Mutating a nanobody against a bacterial PadR family regulator

The site on this PadR family transcriptional regulator posed a problem of mixed chemistry. Its helices, strands and loops placed acidic and basic side chains among small nonpolar ones, so a binder had to cover the hydrophobic surface without stranding a charge. All structures were predicted, and the verdicts on binding rested on scoring their interfaces, with nothing measured.

Target: MIDEVLKPATREILLAFWKVHILHHAAEGPIHGQWVTEELRRHGYEISPGTLYPLLNRLERQGWLRRLKGERGGPKARKSYRLTARGLKVLDHVRLQVRELYEEVACESKRR

Starting nanobody: EVQLVESGGGLVQAGGSLRLSCVASGITDDDDFMAWYRQPPGNERDWVATIIDDLTKYADSVKGRFTVSRDNAKNTLYLQMNSLEPEDTATYYCWDGDSDIWGQGTLVTVSS

Predicted starting complex, target first:
């Protein structure tokens, strides 16, 4: 099946898309792993917990997300994150780059 | 303890304007992520706008018509709503994203 040959290459690229998706929705309100999984599935993506949680941890370490103060529960409590000011600045900049990329690789319109 | 009190709701004709206020108490410098949500009658609560420090983001349905601002000296978050439409009819809620505390809501009714 062609999907098995393409999975490693598309995953490398999809990690960047998933980061942008996560930042975009974090600007609307708190996010957590289960919600991210369901949201990405609606867009045709499947992300494993073994990929998702390291990704969220990285976004937190970069200072783009922060853990919510009130969600410290036990081992079954979900970890929720909010967007930081730095994260919003990153998102706004990346949005400009996404628009430029779309115009170059997916849009047939001439620029003039 | 964080407490949020919204005010400024009321009945307004389509095309009109209202300014909502959210007075916060018990907040600190760490409480920099705040948002407005709204719940139309019989529907789920929808995100309207976010402010993180002085950076803002808006739902597509309100862009260009609504403006979020903050007066830190008064610990007050504002939502200026212009060009109101009947579809803007909802209970509007202020939310502190750092403490996950909601206000009681203020009702906005837009008549045609």
């Amino acid at each position: 099946m062609i999907d098995e040959v393409l999975k490693p290459a598309t995953r490398e690229i999809l990690l960047a898309f998933w980061k942008v998706h996560i930042l975009h929705h974090a600007a609307e309100g708190p996010i957590h792993g289960q919600w991210v999984t369901e949201e990405l599935r609606r867009h045709g993506y499947e992300i494993s917990p073994g990929t998702l949680y390291p990704l969220l941890n990285r976004l937190e370490r970069q200072g783009w997300l922060r853990r919510l103060k009130g969600e410290r529960g036990g081992p079954k409590a979900r970890k929720s994150y909010r967007l930081t000011a730095r994260g919003l600045k990153v998102l706004d900049h990346v949005r400009l780059q996404v628009r430029e990329l779309y115009e170059e690789v997916a849009c047939e319109s001439k620029r003039r | 303890e964080v407490q949020l009190v919204e005010s400024g709701g009321g009945l307004v004709q389509a095309g009109g304007s209202l300014r909502l206020s959210c007075v916060a108490s018990g907040i600190t410098d760490d409480d920099d992520f705040m948002a407005w949500y709204r719940q139309p009658p019989g529907n789920e609560r929808d995100w309207v706008a976010t402010i993180i420090d002085d950076l803002t983001k808006y739902a597509d349905s309100v862009k260009g018509r609504f403006t979020v601002s903050r007066d830190n000296a008064k610990n007050t978050l504002y939502l200026q709503m212009n060009s109101l439409e009947p579809e803007d009819t909802a209970t509007y809620y202020c939310w502190d994203g750092d403490s996950d505390i909601w206000g009681q809501g203020t009702l906005v009714t837009v008549s045609s």

Residues were numbered sequentially along each chain, with no antibody numbering scheme. Each candidate was made from, and compared with, the parent sequence, meaning the best design up to that point. All mutations were in the nanobody.

1. D30S replaced a CDR1 aspartate that had no persistent contact with the target. The candidate ranked about level with the parent sequence, which was retained. Serine only grazed target R66 and R82, so apparently little was gained or lost.

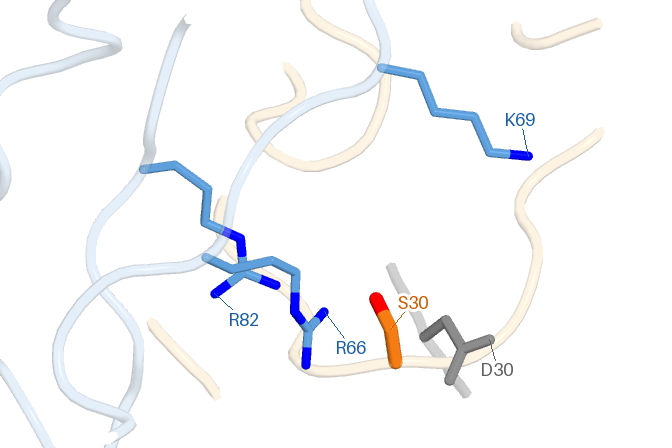
D30S near target R66, K69 and R82, with the old side chain gray, the new one orange and target residues blue. Each close-up shows one of several predicted models, with close polar atoms joined by dashes; the text goes by what most predictions agree on, which may be fewer bonds.

2. D32Y and T50F introduced two aromatic rings. D32 in CDR1 had brushed target R82, while T50 in CDR2 had hydrogen-bonded to the backbone of target A27. The candidate came out far behind in the prediction, with no reliable binding pose. Phenylalanine could not supply threonine's hydrogen bond, but either mutation might have been responsible.

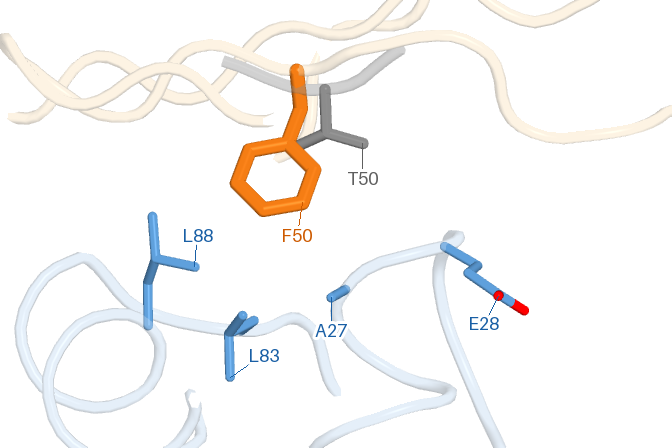
T50F beside target A27, E28, L83 and L88.

3. L55V shortened a CDR2 side chain that lay against target A85, L88 and K89. The modelled interface improved, and this candidate became the parent sequence. Valine kept the contacts with L88 and K89, and nanobody K57 now reached target L88 and L91. The smaller hydrophobic group may have let the loop settle closer to the helix.

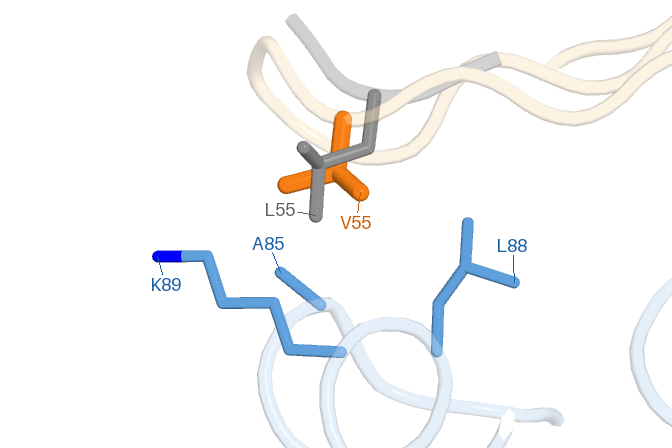
L55V with target A85, L88 and K89.

4. D30L and D98R removed two acidic groups. In the current parent, D30 formed a salt bridge with target K69 and a backbone hydrogen bond to R66. D98 in CDR3 formed salt bridges with target R66 and R82 and rested against the latter. The pair was predicted to weaken binding greatly, and no dependable pose emerged. Placing arginine against this basic patch was a plausible cause, although the loss of D30 could have contributed.

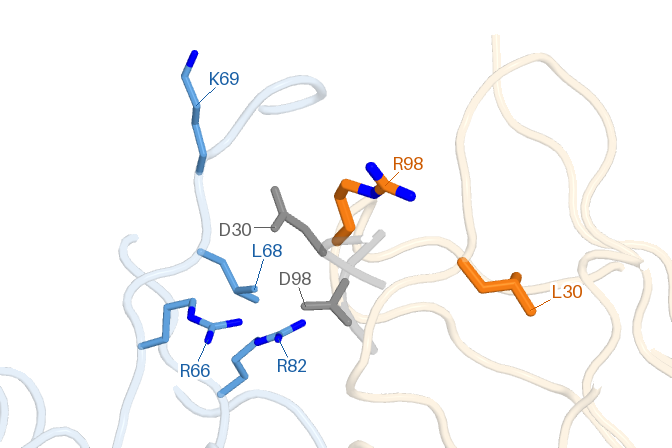
D98R and D30L near target R66, L68, K69 and R82.

5. D32R reversed the charge of a CDR1 residue that by now formed a salt bridge with target R82. The candidate ranked better and was adopted as the parent sequence. R32 itself scarcely met R82, but nanobody D31 gained a salt bridge with target R66 and a backbone hydrogen bond to R82, and F33 gained contact with target A27. Nanobody I52 lost contact with target L88, and D98 no longer lay against R82. The benefit probably arose indirectly, through a rearrangement of CDR1.

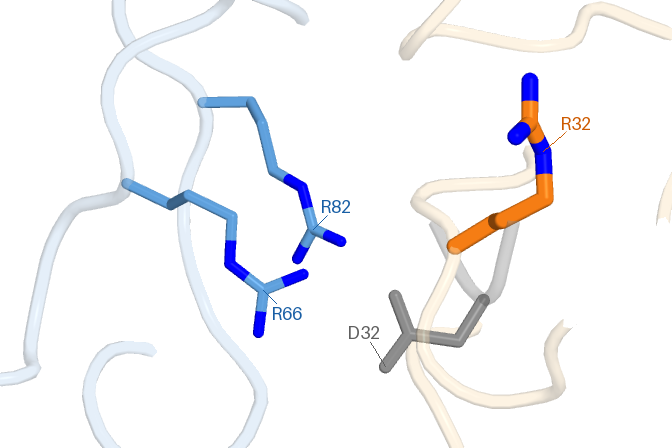
D32R near target R66 and R82.

6. D31E lengthened the aspartate that had just engaged target R66 and R82. The prediction was essentially unchanged, and the parent sequence stood. Glutamate kept the backbone hydrogen bond, moved its salt bridge from R66 to R82, and both touched target A85 and hydrogen-bonded to its backbone. Nanobody I52 regained target L88. Either acid seemed able to find an arginine partner.

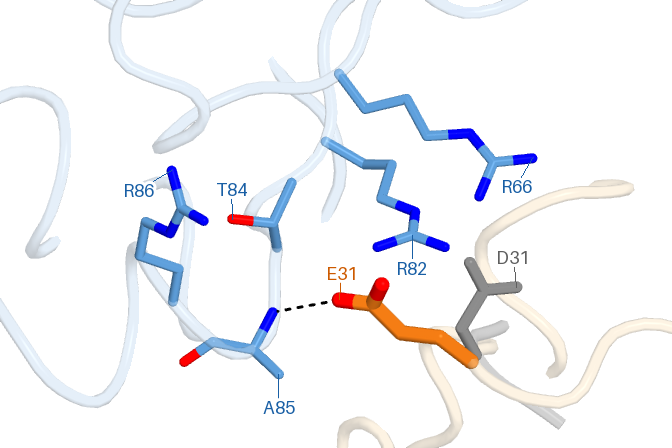
D31E among target R66, R82, T84, A85 and R86.

7. F33Y and D53Y placed tyrosines in CDR1 and CDR2. F33 had nestled against target A27, E28, G29, R82 and L83, whereas D53 had only skimmed target A85. The candidate was far inferior by the score and could not be placed with confidence. An added hydroxyl may have crowded the space around F33, but the two mutations were not tested separately.

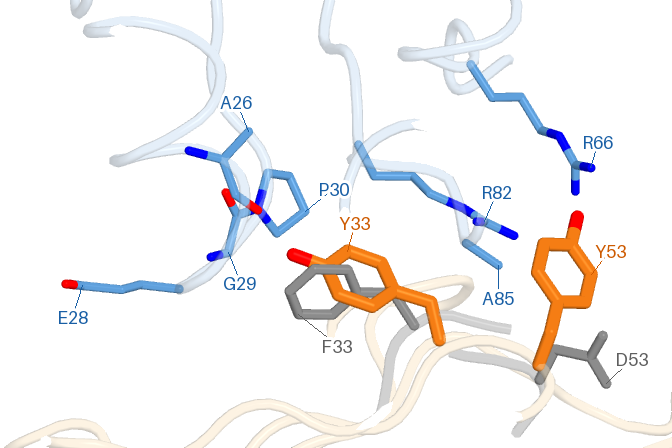
F33Y and D53Y, overlaid on the parent's pose, with target A26, E28, G29, P30, R66, R82 and A85.

8. D31N and T50S were both conservative mutations. D31 had supplied a salt bridge to target R66 and a backbone hydrogen bond to R82, and T50 a hydrogen bond to the backbone of target A27. The candidate ranked far worse, and its pose was uncertain. Asparagine lacked the charge for a salt bridge, while serine kept a hydroxyl but lacked threonine's methyl group. Either loss might have mattered.

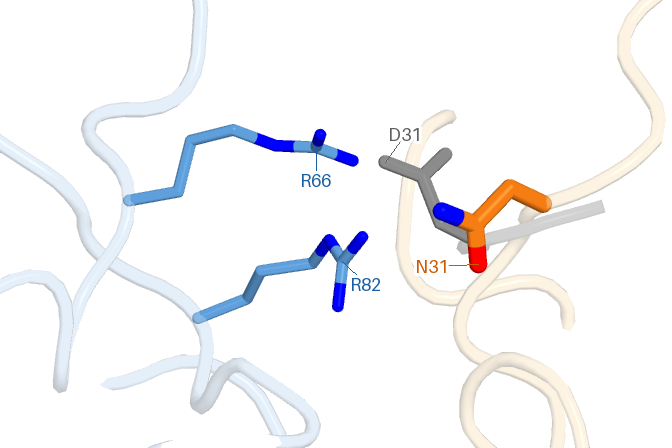
D31N beside target R66 and R82.

9. K57A and S99D altered CDR2 and CDR3. K57 had touched target A27, L88 and L91 and formed a salt bridge with D92, but it also lay near the like charge of target R95. S99 had made no lasting contact. The candidate came out ahead in the prediction, and both mutations were carried forward. A57 touched only L88, and D99 stayed clear of the target. Nanobody W47 gained contact with target A27, while F33 lost L83. Relief of repulsion from R95 may have outweighed the lost salt bridge, though an indirect effect of D99 could not be excluded.

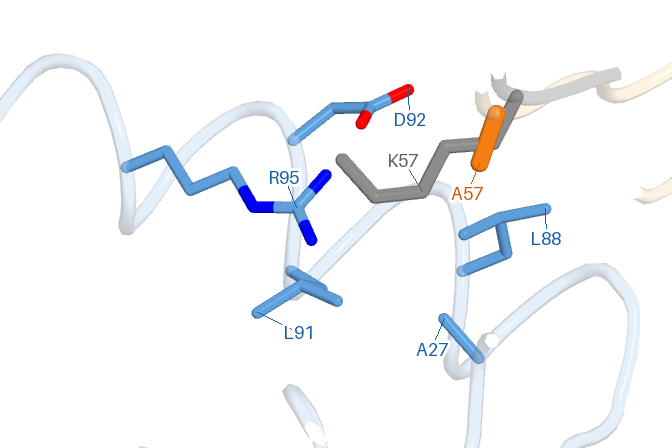
K57A with target A27, L88, L91, D92 and R95.

10. F33G removed the ring that lay across target A27, E28, G29 and R82. The modelled interface deteriorated sharply, leaving no trustworthy pose. Glycine presumably left a cavity where the ring had joined separate segments of the target.

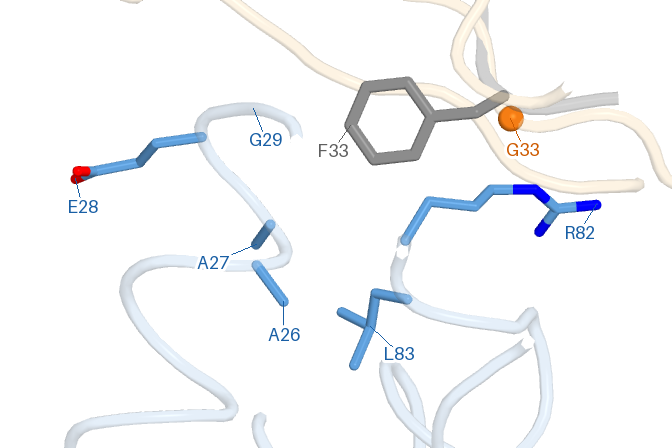
F33G with target A26, A27, E28, G29, R82 and L83.

11. T50M and D99W enlarged two side chains. T50 had hydrogen-bonded to the backbone of target A27, and D99 had no regular partner on the target. A large drop in binding was predicted, and the nanobody found no convincing position. Methionine lacked the hydroxyl and needed more room, but the tryptophan might also have disturbed CDR3.

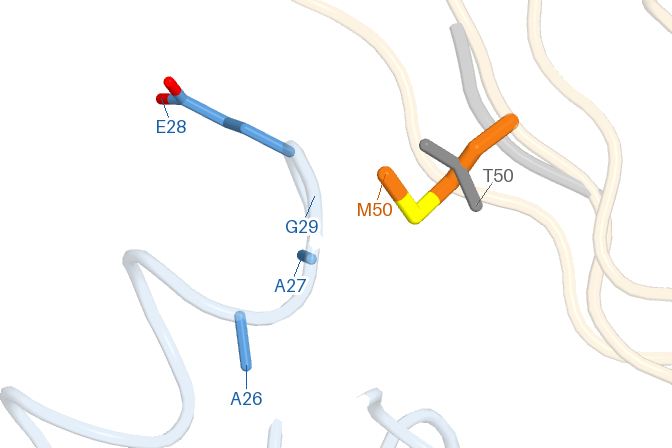
T50M, overlaid on the parent's pose, near target A26, A27, E28 and G29.

12. I52P replaced a CDR2 isoleucine that rested on target L83, T84 and A85. This candidate fell far behind its parent and gave no credible pose. Proline probably failed to reproduce the fit of the branched side chain, and may also have distorted the loop.

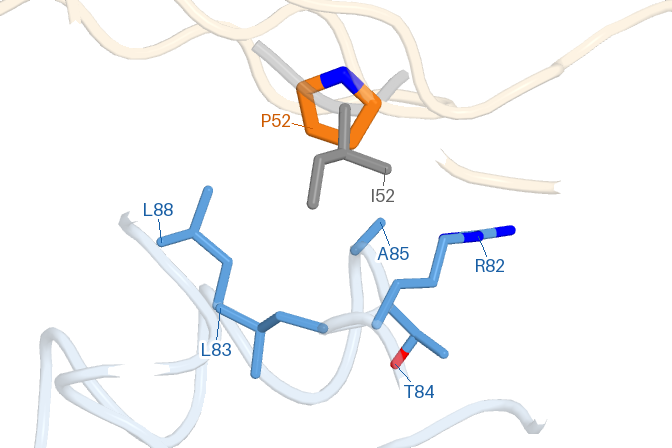
I52P beside target R82, L83, T84, A85 and L88.

13. F33H put a smaller, polar ring in place of the one touching target A27, E28, G29 and R82. The candidate ranked much worse. Histidine retained only A27, nanobody W47 lost target A27 and E28, and T50 lost its hydrogen bond. New contacts, from nanobody I52 to target L88 and a salt bridge from nanobody D60 to target R99, did not compensate. The phenyl ring appeared to hold neighboring contacts in place as well as making its own.

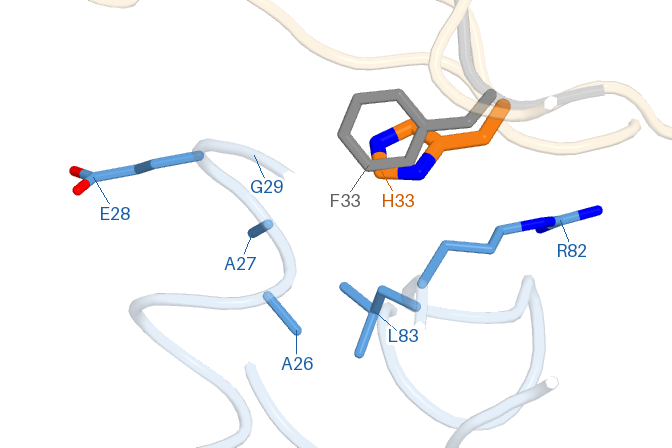
F33H with target A26, A27, E28, G29, R82 and L83.

14. I52Y exchanged the isoleucine on target L83, T84 and A85 for an aromatic residue. By the score the candidate was greatly inferior, and its placement was unreliable. Together with the proline result, this suggested that the position needed isoleucine's particular size and shape.

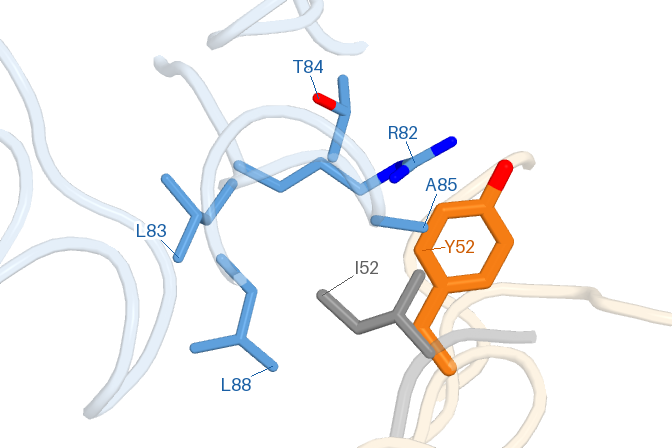
I52Y beside target R82, L83, T84, A85 and L88.

15. D53V made a CDR2 residue hydrophobic where it had only lightly touched target A85. The modelled interface was about as good as before, and the mutation was not kept. Valine settled against A85, and nanobody D31 gained a salt bridge with target R82. Why these added contacts brought no advantage was unclear.

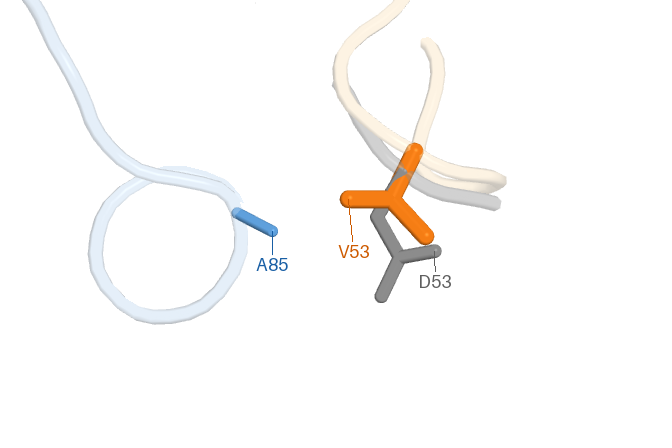
D53V next to target A85.

16. D31S and F33E moved an acidic group along CDR1. D31 had engaged target R66 and R82, and F33 had covered target A27, E28, G29 and R82. The mutations were predicted to weaken binding severely, with no well-defined pose. The candidate gave up both the D31 charge and the ring, and probably brought a carboxylate near target E28, so no single cause could be assigned.

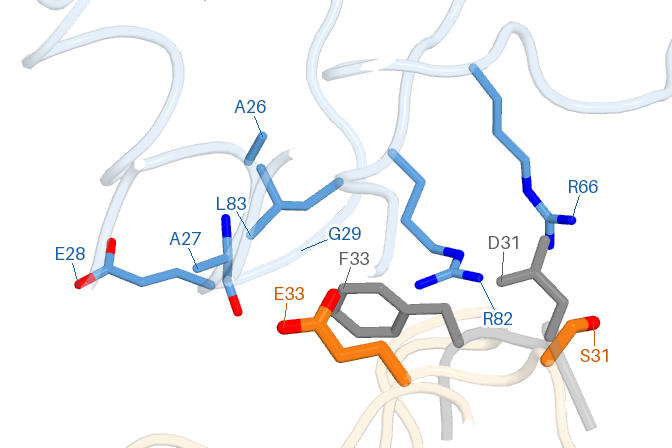
F33E and D31S with target A26, A27, E28, G29, R66, R82 and L83.

17. F33L substituted an aliphatic side chain for the ring on target A27, E28, G29 and R82. The candidate came out far behind in the prediction, again without a reliable pose. Hydrophobicity alone seemed insufficient, and the glycine, histidine and leucine results together pointed to a need for a broad, flat, nonpolar face.

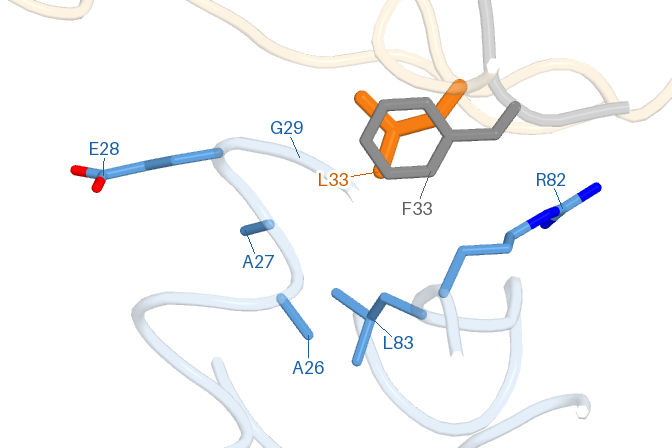
F33L with target A26, A27, E28, G29, R82 and L83.

The best design was candidate 9, which carried D32R, L55V, K57A and S99D. It ranked far better than the starting nanobody, and its interface was predicted with moderate confidence.

Final nanobody: EVQLVESGGGLVQAGGSLRLSCVASGITDDDRFMAWYRQPPGNERDWVATIIDDVTAYADSVKGRFTVSRDNAKNTLYLQMNSLEPEDTATYYCWDGDDDIWGQGTLVTVSS

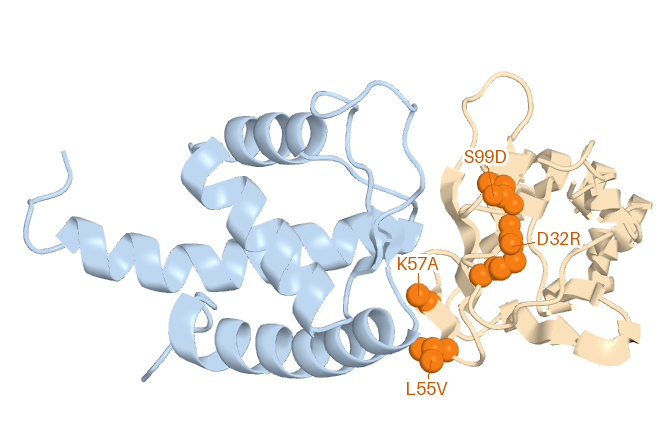
The whole final complex, with the target pale blue, the nanobody pale orange and the side chains that differ from the start as orange spheres.

The predictions favored a binder with phenylalanine at position 33, spanning target A27 to G29 and R82, and isoleucine at 52, against target L83 to A85. Nanobody Y37 and T50 offered hydroxyls to the backbone of target E28 and A27, while W47 covered those two residues and W95 covered target G29 and P30. Of these four supporting positions only 50 was varied, and never alone.

Toward the target helix bearing L88, the predictions favored compact nonpolar side chains: valine at 55 and, less certainly, alanine at 57. Toward target R66 and R82 they favored acids, with aspartate or glutamate at 31 and aspartate at 98, although these charges were removed only in double mutants. Positions 30 and 53 tolerated serine and valine, respectively, and arginine at 32 appeared to help indirectly. The changes to avoid were replacing F33 or I52 and, more tentatively, altering T50, stripping the acids that faced the arginines, or placing a positive charge near target R95.